# Binding a strand edge on a Nostocaceae methyltransferase

An exposed β-strand poses two chemical problems at once. Its backbone amides and carbonyls need hydrogen-bond partners at the proper distance and angle, while its side chains present a mixture of greasy and charged surfaces. A nanobody meets such a site on our target, a class I SAM-dependent methyltransferase from Nostocaceae. All structures and binding effects described here are computed, and none is measured.

Target sequence: MGLSDKIVCCLEVPEGENYDTIICFDVLEHLPDPVECLLDFEQWLNPEGKMILNWYFFKGFNQEYPMHLDDPQVIEKFFMKLQSQFLEVFHPYHITGRCYRKLLN

Starting nanobody: QVQLQESGGGLVAAGGSLRLSCAASGNSSSMMLAGWYRQAPGKERELVASIFSFGYTTYADSVKGRFTISRDNAKNTVYLAMASLKPEDTAVYYCAANFSRFISFRRITESLFNYWGQGTQVTVSS

This is the structural model for those sequences.
């Protein structure tokens, strides 16, 4: 049973509206192609919107997380896309994840 | 399955302090978002303060500088420290939470919270 089939939004937003904030923790390492999430997040976020992400692309020294994505080629594509479409921003209370806004222009 | 239990309410003189607690049970996951709402008689329920698992907090203008929201992840508990209490702070206070690892929103509204406590009365005498 693959985890890649579903990202579950906790709230419904009326059709035609975009989000100001997306939070996605402990999800990306369970997807076969997390770049697809970035494409969706860019489409869903308002121009001034932010997303707050974490990830753990590591199976563990003793394979504690055997289902985690750790394929270097997939991970490299994810970070290249993240850096090309989003800007990491400082957040004074943000210590367990990373905050990004869309690149304006 | 998941239950939120408020405690720490009661009667206090104006200028006094109270500390509300909200303990979550029935789920080993930490609250991604927790908040305190209040409802005074004849008024709409309003957000007082919120806190995200990563430490970001928000406050209603009417309580800034007097109330502090905090959390204890080991106890899966959220707190509201209330100082310099005024009669206008008299209300039933509700704890609310969202445990999802994926959350999207435009602004923090009541629909963002899928678990609610039963409420605790805070009464501030003049």
């Amino acid at each position: 049973m693959g985890l890649s089939d579903k990202i579950v939004c906790c709230l419904e937003v009326p059709e035609g509206e975009n989000y100001d904030t997306i939070i996605c923790f402990d999800v990306l390492e369970h997807l076969p192609d997390p770049v697809e999430c970035l494409l969706d997040f860019e489409q869903w976020l308002n121009p001034e919107g932010k997303m707050i992400l974490n990830w753990y692309f590591f199976k563990g020294f003793n394979q504690e997380y055997p289902m985690h994505l750790d394929d270097p080629q997939v991970i490299e594509k994810f970070f290249m896309k993240l850096q090309s479409q989003f800007l990491e921003v400082f957040h004074p209370y943000h210590i367990t994840g990373r905050c990004y806004r869309k690149l304006l222009n | 399955q998941v239950q939120l239990q408020e405690s720490g309410g009661g009667l206090v003189a104006a200028g006094g302090s109270l500390r509300l607690s909200c303990a979550a049970s029935g789920n080993s996951s930490s609250m991604m978002l927790a908040g305190w709402y209040r409802q005074a008689p004849g008024k709409e329920r309003e957000l007082v303060a919120s806190i995200f698992s990563f430490g970001y907090t928000t406050y209603a203008d009417s309580v800034k500088g007097r109330f502090t929201i905090s959390r204890d992840n080991a106890k899966n508990t959220v707190y509201l420290a209330m100082a310099s209490l005024k009669p206008e702070d008299t209300a039933v206070y509700y704890c609310a939470a969202n445990f999802s690892r994926f959350i999207s929103f435009r602004r923090i509204t009541e629909s963002l919270f899928n678990y609610w406590g039963q409420g605790t009365q805070v009464t501030v005498s003049s």

Residues are numbered sequentially along each chain, without an antibody numbering scheme. In the starting model, the binder's CDR3 loop runs alongside target residues D20 to F25, pairing backbone to backbone through binder R101, I103 and F105. Binder M32 in CDR1 and F52 and F54 in CDR2 gather around target I23.

Every edit is to the binder. Each mutant is made from, and compared with, the baseline, meaning the best design so far.

## CDR2 and the hydrophobic patch

Problem: What happens when F54→V puts a small, branched side chain in place of a CDR2 ring?

Solution: The predicted loss is large. Binder F54 lies against target I23, F25, I52 and H94, whereas the valine mutant cannot be placed reliably on the target. Valine is also hydrophobic, but probably too short to span this patch.

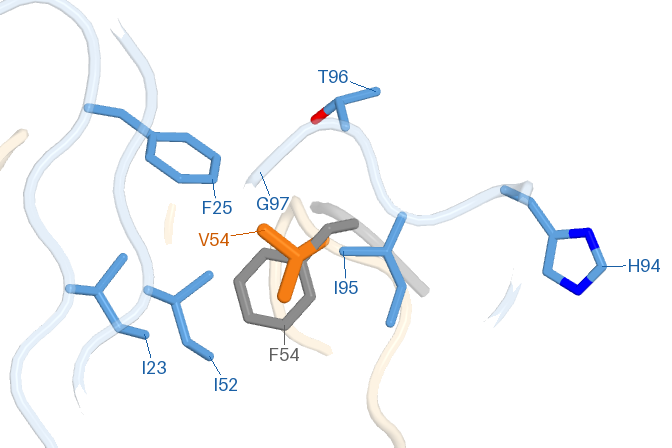
F54→V, with the old side chain in gray, the new one in orange, and target residues including I23, F25, I52 and H94 in blue. In every panel, a dashed line is a polar contact in that particular model; only those that persist from model to model count as bonds in the text.

## CDR3 along the strand

Problem: How does F102→I, an aromatic-to-aliphatic edit in CDR3, fare?

Solution: Predicted binding is about unchanged, and the baseline keeps F102. The ring touches target I7, C9, I22, C24 and F41; isoleucine retains C24 and picks up V27. Binder Y56 also gains contact with target Y93, so the new packing may offset what is lost.

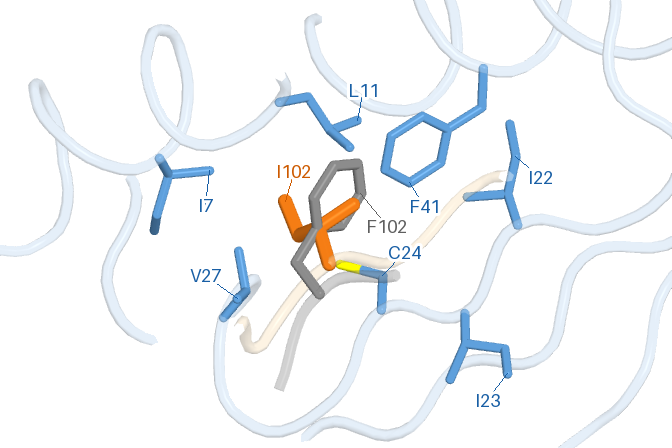
F102→I among target I7, I22, C24, V27 and F41.

Problem: I103→M/R106→N makes one CDR3 side chain more flexible and another short and neutral. What is their joint effect?

Solution: Predicted binding is improved, and this mutant becomes the baseline. Position 103 keeps its backbone hydrogen bond with target I23. At 106, arginine's salt bridge to target E17 gives way to an asparagine that rests against target D20 and hydrogen-bonds to its backbone. Binder Y56 gains contact with target Y93, and binder F105 with target I23. The asparagine may seat the loop better, but neither edit can be credited separately.

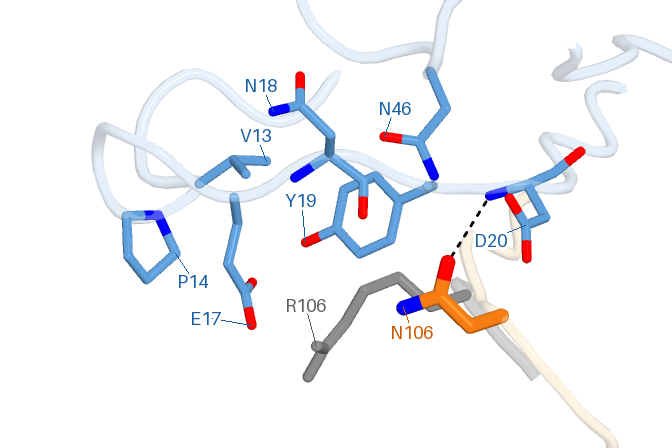
R106→N near target E17, N18, Y19 and D20.

Problem: Does M103→F, adding a ring within this stretch of CDR3, make a difference?

Solution: Hardly any is predicted, so M103 stays. The backbone bond to target I23 persists, and the ring adds packing against that residue with no evident benefit. This suggests that the position contributes mainly through its backbone.

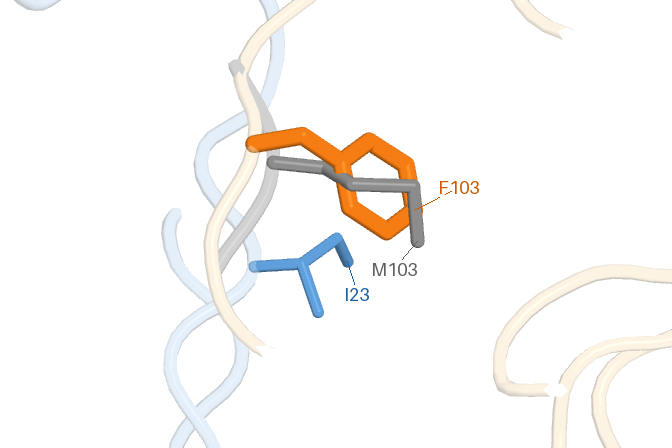
M103→F beside target I23.

## Where CDR2 and CDR3 meet the sheet

Problem: What follows from F52→L, which keeps this CDR2 position hydrophobic but removes its ring?

Solution: The edit is expected to hurt and is set aside. Both side chains contact target I23, so the contacts alone do not explain the difference. A broad ring may cover the isoleucine better, or support neighbouring binder residues.

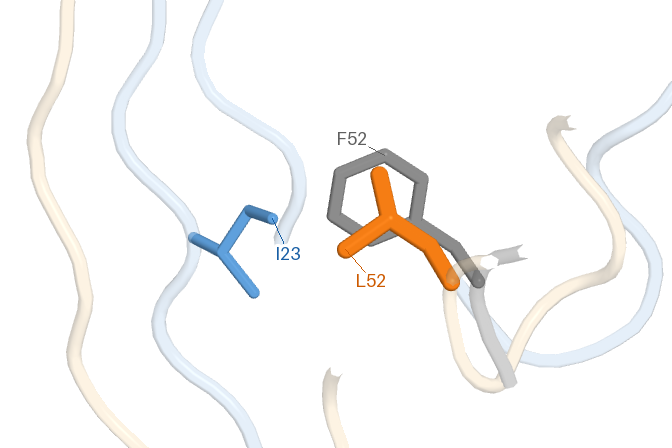
F52→L next to target I23.

Problem: Threonine is common in β-strands. How does CDR3 respond to F105→T?

Solution: Predicted binding is greatly reduced. Binder F105 makes backbone hydrogen bonds with target D20 and T21 while lying against T21 and I23; with threonine, no dependable bound arrangement emerges. Threonine has the same backbone groups, so the missing ring is the likely cause, perhaps because it shields the paired strands from water.

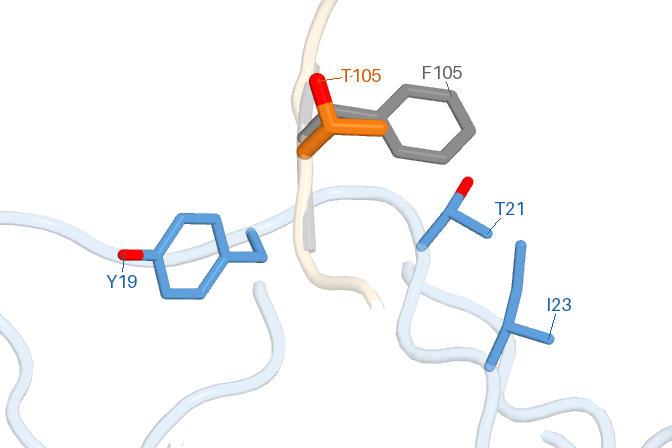
F105→T with target Y19, T21 and I23.

Problem: What does G55→Q do by giving a CDR2 glycine a long, polar side chain?

Solution: It brings a large predicted loss. Glycine only grazes target Y93, yet the mutant's placement on the target becomes uncertain. So faint a contact explains little. The loop may need backbone angles that glycine adopts easily, or there may be no room for glutamine.

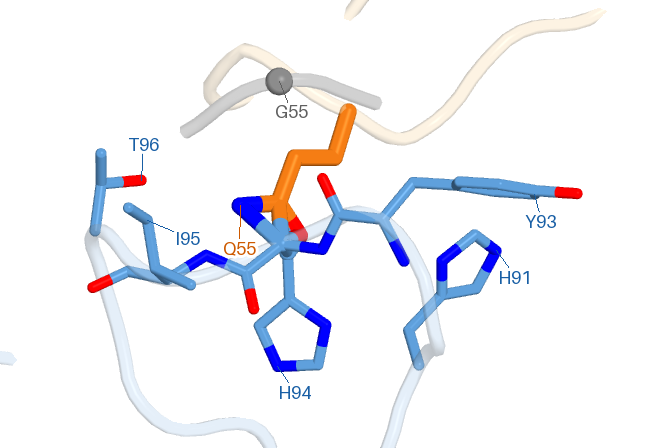
G55→Q near target H91, Y93, H94 and I95.

Problem: Serine is smaller than threonine and unbranched. What should we expect of F105→S in CDR3?

Solution: Predicted binding falls steeply, and F105 stays. The model no longer settles on a complex, leaving no assurance of the old contacts with target D20, T21 and I23. Both small hydroxyl residues fare badly, which points to lost hydrophobic bulk more than to threonine's branching.

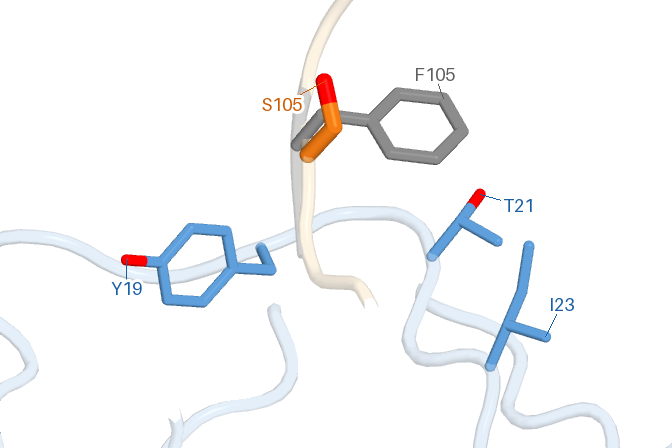
F105→S alongside target Y19, T21 and I23.

## The margins of the interface

Problem: How does N106→W, replacing a small amide with a large indole in CDR3, compare with the baseline?

Solution: It is expected to hurt badly and is dropped. Asparagine's packing and hydrogen bond at target D20 are replaced by contact with target P14, and binder F105 loses its contact with target I23. The indole apparently has to lie elsewhere, disturbing its neighbour as it does so.

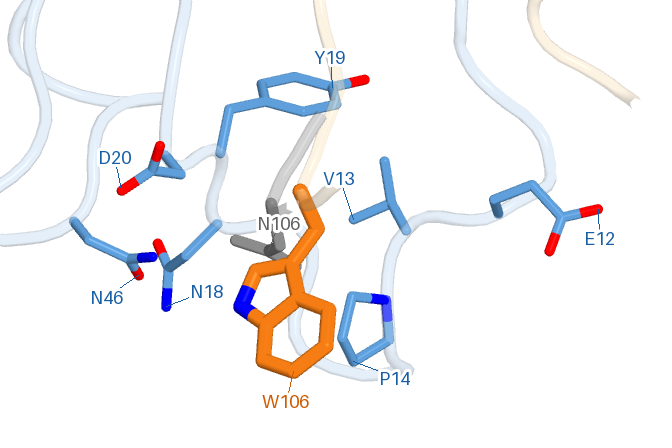
N106→W among target P14, N18, Y19 and D20.

Problem: Y56→S keeps a hydroxyl in CDR2 but removes the ring that carries it. What is the result?

Solution: This is a predicted gain, and S56 joins the baseline. Tyrosine sits against target Y93, whereas serine only brushes Y93 and H94. Elsewhere, binder F102 gains contact with target W44. Less bulk at this margin may let CDR3 settle more favorably, since the local contacts offer no direct explanation.

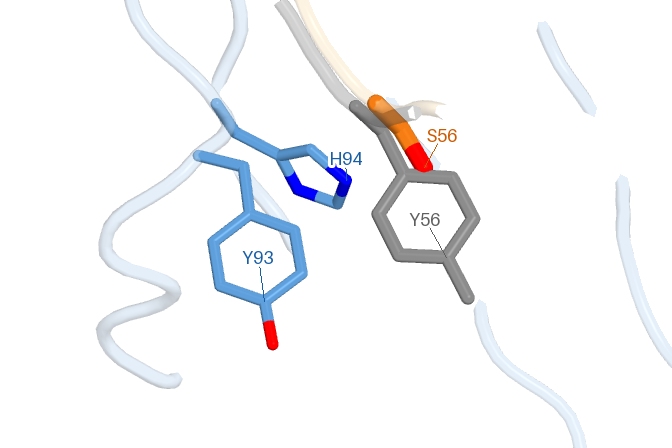
Y56→S beside target Y93 and H94.

## Around target I23, F25 and D26

Problem: F52→T/R101→Y removes a ring from CDR2 and trades a charge for a ring in CDR3. How does that balance out?

Solution: The pair gives a large predicted loss. In the baseline, binder F52 touches target I23, and binder R101 makes a backbone bond with target F25 and a salt bridge with target D26. The mutant has no trustworthy docked position. Lost packing, lost charge pairing or both could be responsible.

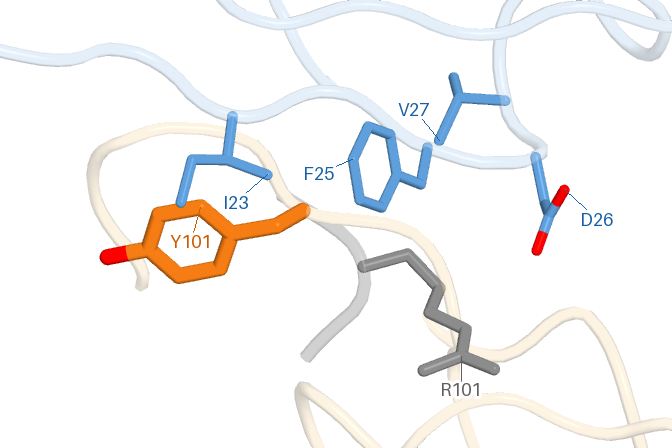
The R101→Y edit of the pair, with target I23, F25, D26 and V27.

Problem: What does R101→P do by removing the charge and constraining the CDR3 backbone?

Solution: Predicted binding is reduced, so R101 stays. Proline lacks an amide hydrogen but still has a carbonyl, and it keeps the backbone bond with target F25 while also resting against that residue. The salt bridge to target D26 disappears, as does binder F102's contact with target W44. Either loss, or the stiffer loop, may account for the cost.

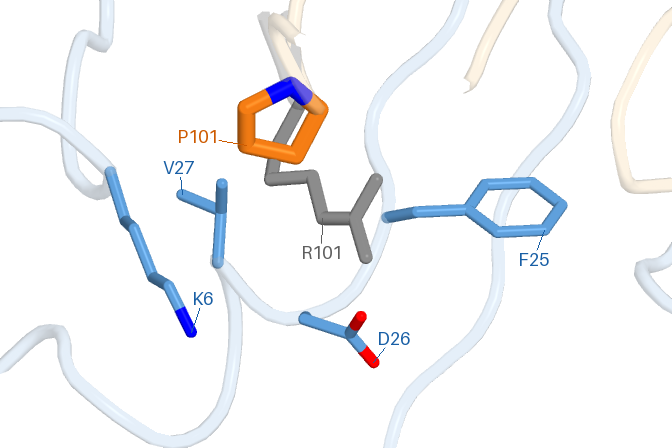
R101→P near target K6, F25, D26 and V27.

Problem: How does the long, positively charged side chain of F52→R fare in CDR2?

Solution: A large loss is predicted. Phenylalanine's contact with target I23 gives way to a complex that cannot be modelled with confidence. Burying a charge against isoleucine would cost hydration and supply no partner in return. Together with the leucine mutant, this suggests that the position prefers a broad, nonpolar face.

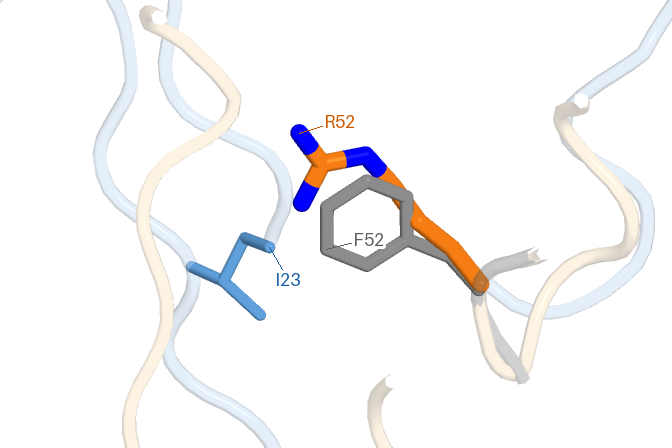
F52→R, with the mutant laid onto the baseline's pose beside target I23.

## Around target Y19 and D20

Problem: Leucine resembles asparagine in shape but is nonpolar. What does N106→L do in CDR3?

Solution: It is expected to hurt, and N106 is retained. Leucine's side chain cannot hydrogen-bond to the backbone of target D20, and it only skims target N18, Y19, D20 and N46. Binder F54 also loses contact with target H94. Given the arginine and tryptophan versions too, a compact polar group seems the best match here.

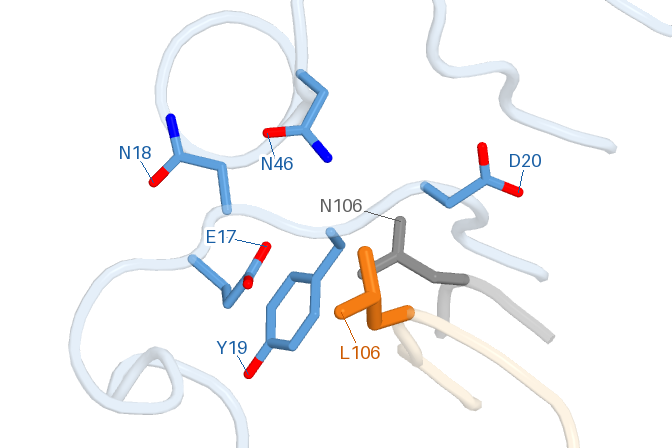
N106→L among target N18, Y19, D20 and N46.

Problem: What comes of S104→M, which swaps a short polar side chain in CDR3 for a long nonpolar one?

Solution: The edit is expected to help and enters the baseline. Serine contacts target Y19, while methionine reaches Y19, I22 and W44. Binder F102 gives up its own contact with target W44. A flexible thioether can mould itself to aromatic and aliphatic surfaces, so methionine plausibly fills space that serine leaves open.

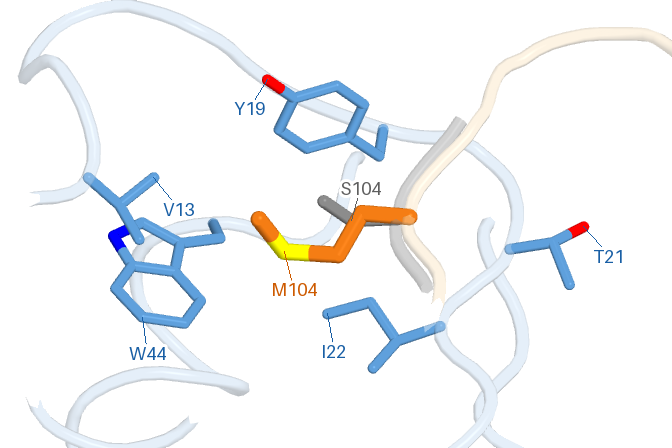
S104→M with target Y19, I22 and W44.

## The pocket by target C24 and F41

Problem: F102→Y adds a single hydroxyl to a CDR3 ring. Does it matter?

Solution: Yes, predicted binding is reduced. Phenylalanine touches target V8, C24 and F41; tyrosine keeps C24 and F41 but exchanges V8 for C9. No hydrogen bond to the target appears for the hydroxyl, which may therefore shed water without compensation. The earlier tolerance of isoleucine fits a preference for nonpolar groups.

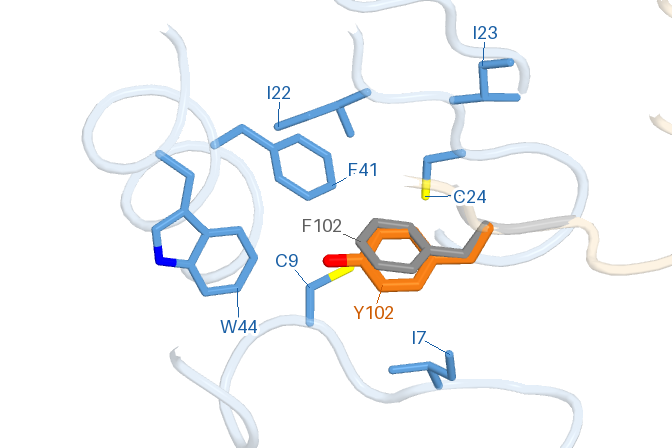
F102→Y among target C9, C24, F41 and W44.

Problem: What happens with F102→P, a compact, nonpolar residue whose side chain closes onto its own backbone?

Solution: The predicted loss is large, and F102 stays. Proline contacts target C24 and V27, leaving V8 and F41 behind. The binder shifts on the target, and its R101 loses both the backbone bond and the packing with target F25. Isoleucine touches the same target residues at no evident cost in an earlier baseline, so proline's backbone constraint is a likelier cause than the missing aromatic ring.

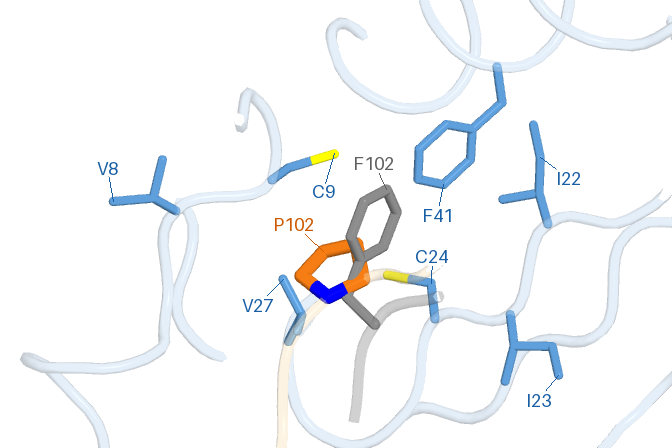
F102→P near target V8, C24, V27 and F41.

## The whole interface

The best design carries Y56→S/I103→M/S104→M/R106→N. Its predicted binding is greatly improved over the start, and its interface is modelled with confidence.

Final nanobody: QVQLQESGGGLVAAGGSLRLSCAASGNSSSMMLAGWYRQAPGKERELVASIFSFGSTTYADSVKGRFTISRDNAKNTVYLAMASLKPEDTAVYYCAANFSRFMMFNRITESLFNYWGQGTQVTVSS

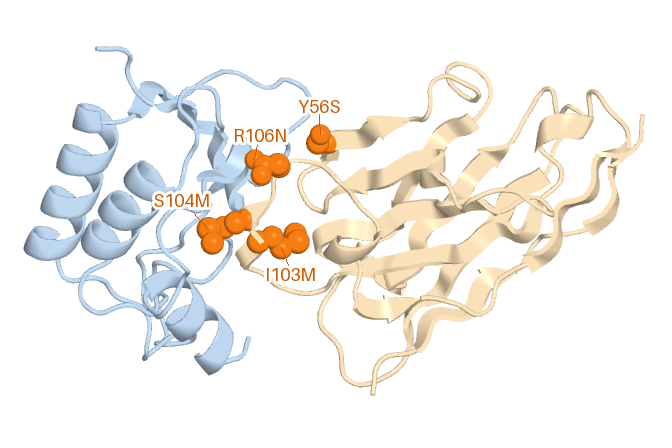
The final complex, with the target in pale blue, the binder in pale orange and the side chains that differ from the start as orange spheres.

The predictions favor a CDR3 that pairs with the target's backbone, through binder 101 to target F25, binder 103 to target I23, and binder 105 to target D20 and T21. Around target I23, they favor phenylalanine at binder 52, 54 and 105, alongside the untested binder M32.

Within CDR3, position 102 suits a sizeable nonpolar residue, phenylalanine or isoleucine, and 103 accepts methionine or phenylalanine. Methionine at 104 reaches target Y19, I22 and W44, and asparagine at 106 hydrogen-bonds to the backbone of target N18 and D20 in the final model. Arginine is preferred to proline at 101, although its salt bridge is absent from that model. In CDR2, small residues are favored next to F54: glycine at 55 and serine at 56.

The predictions argue against shrinking the binder's rings at 52, 54 and 105, placing a charge at 52 or glutamine at 55, adding a hydroxyl to the ring at 102, making 106 hydrophobic, or putting proline at 101 or 102.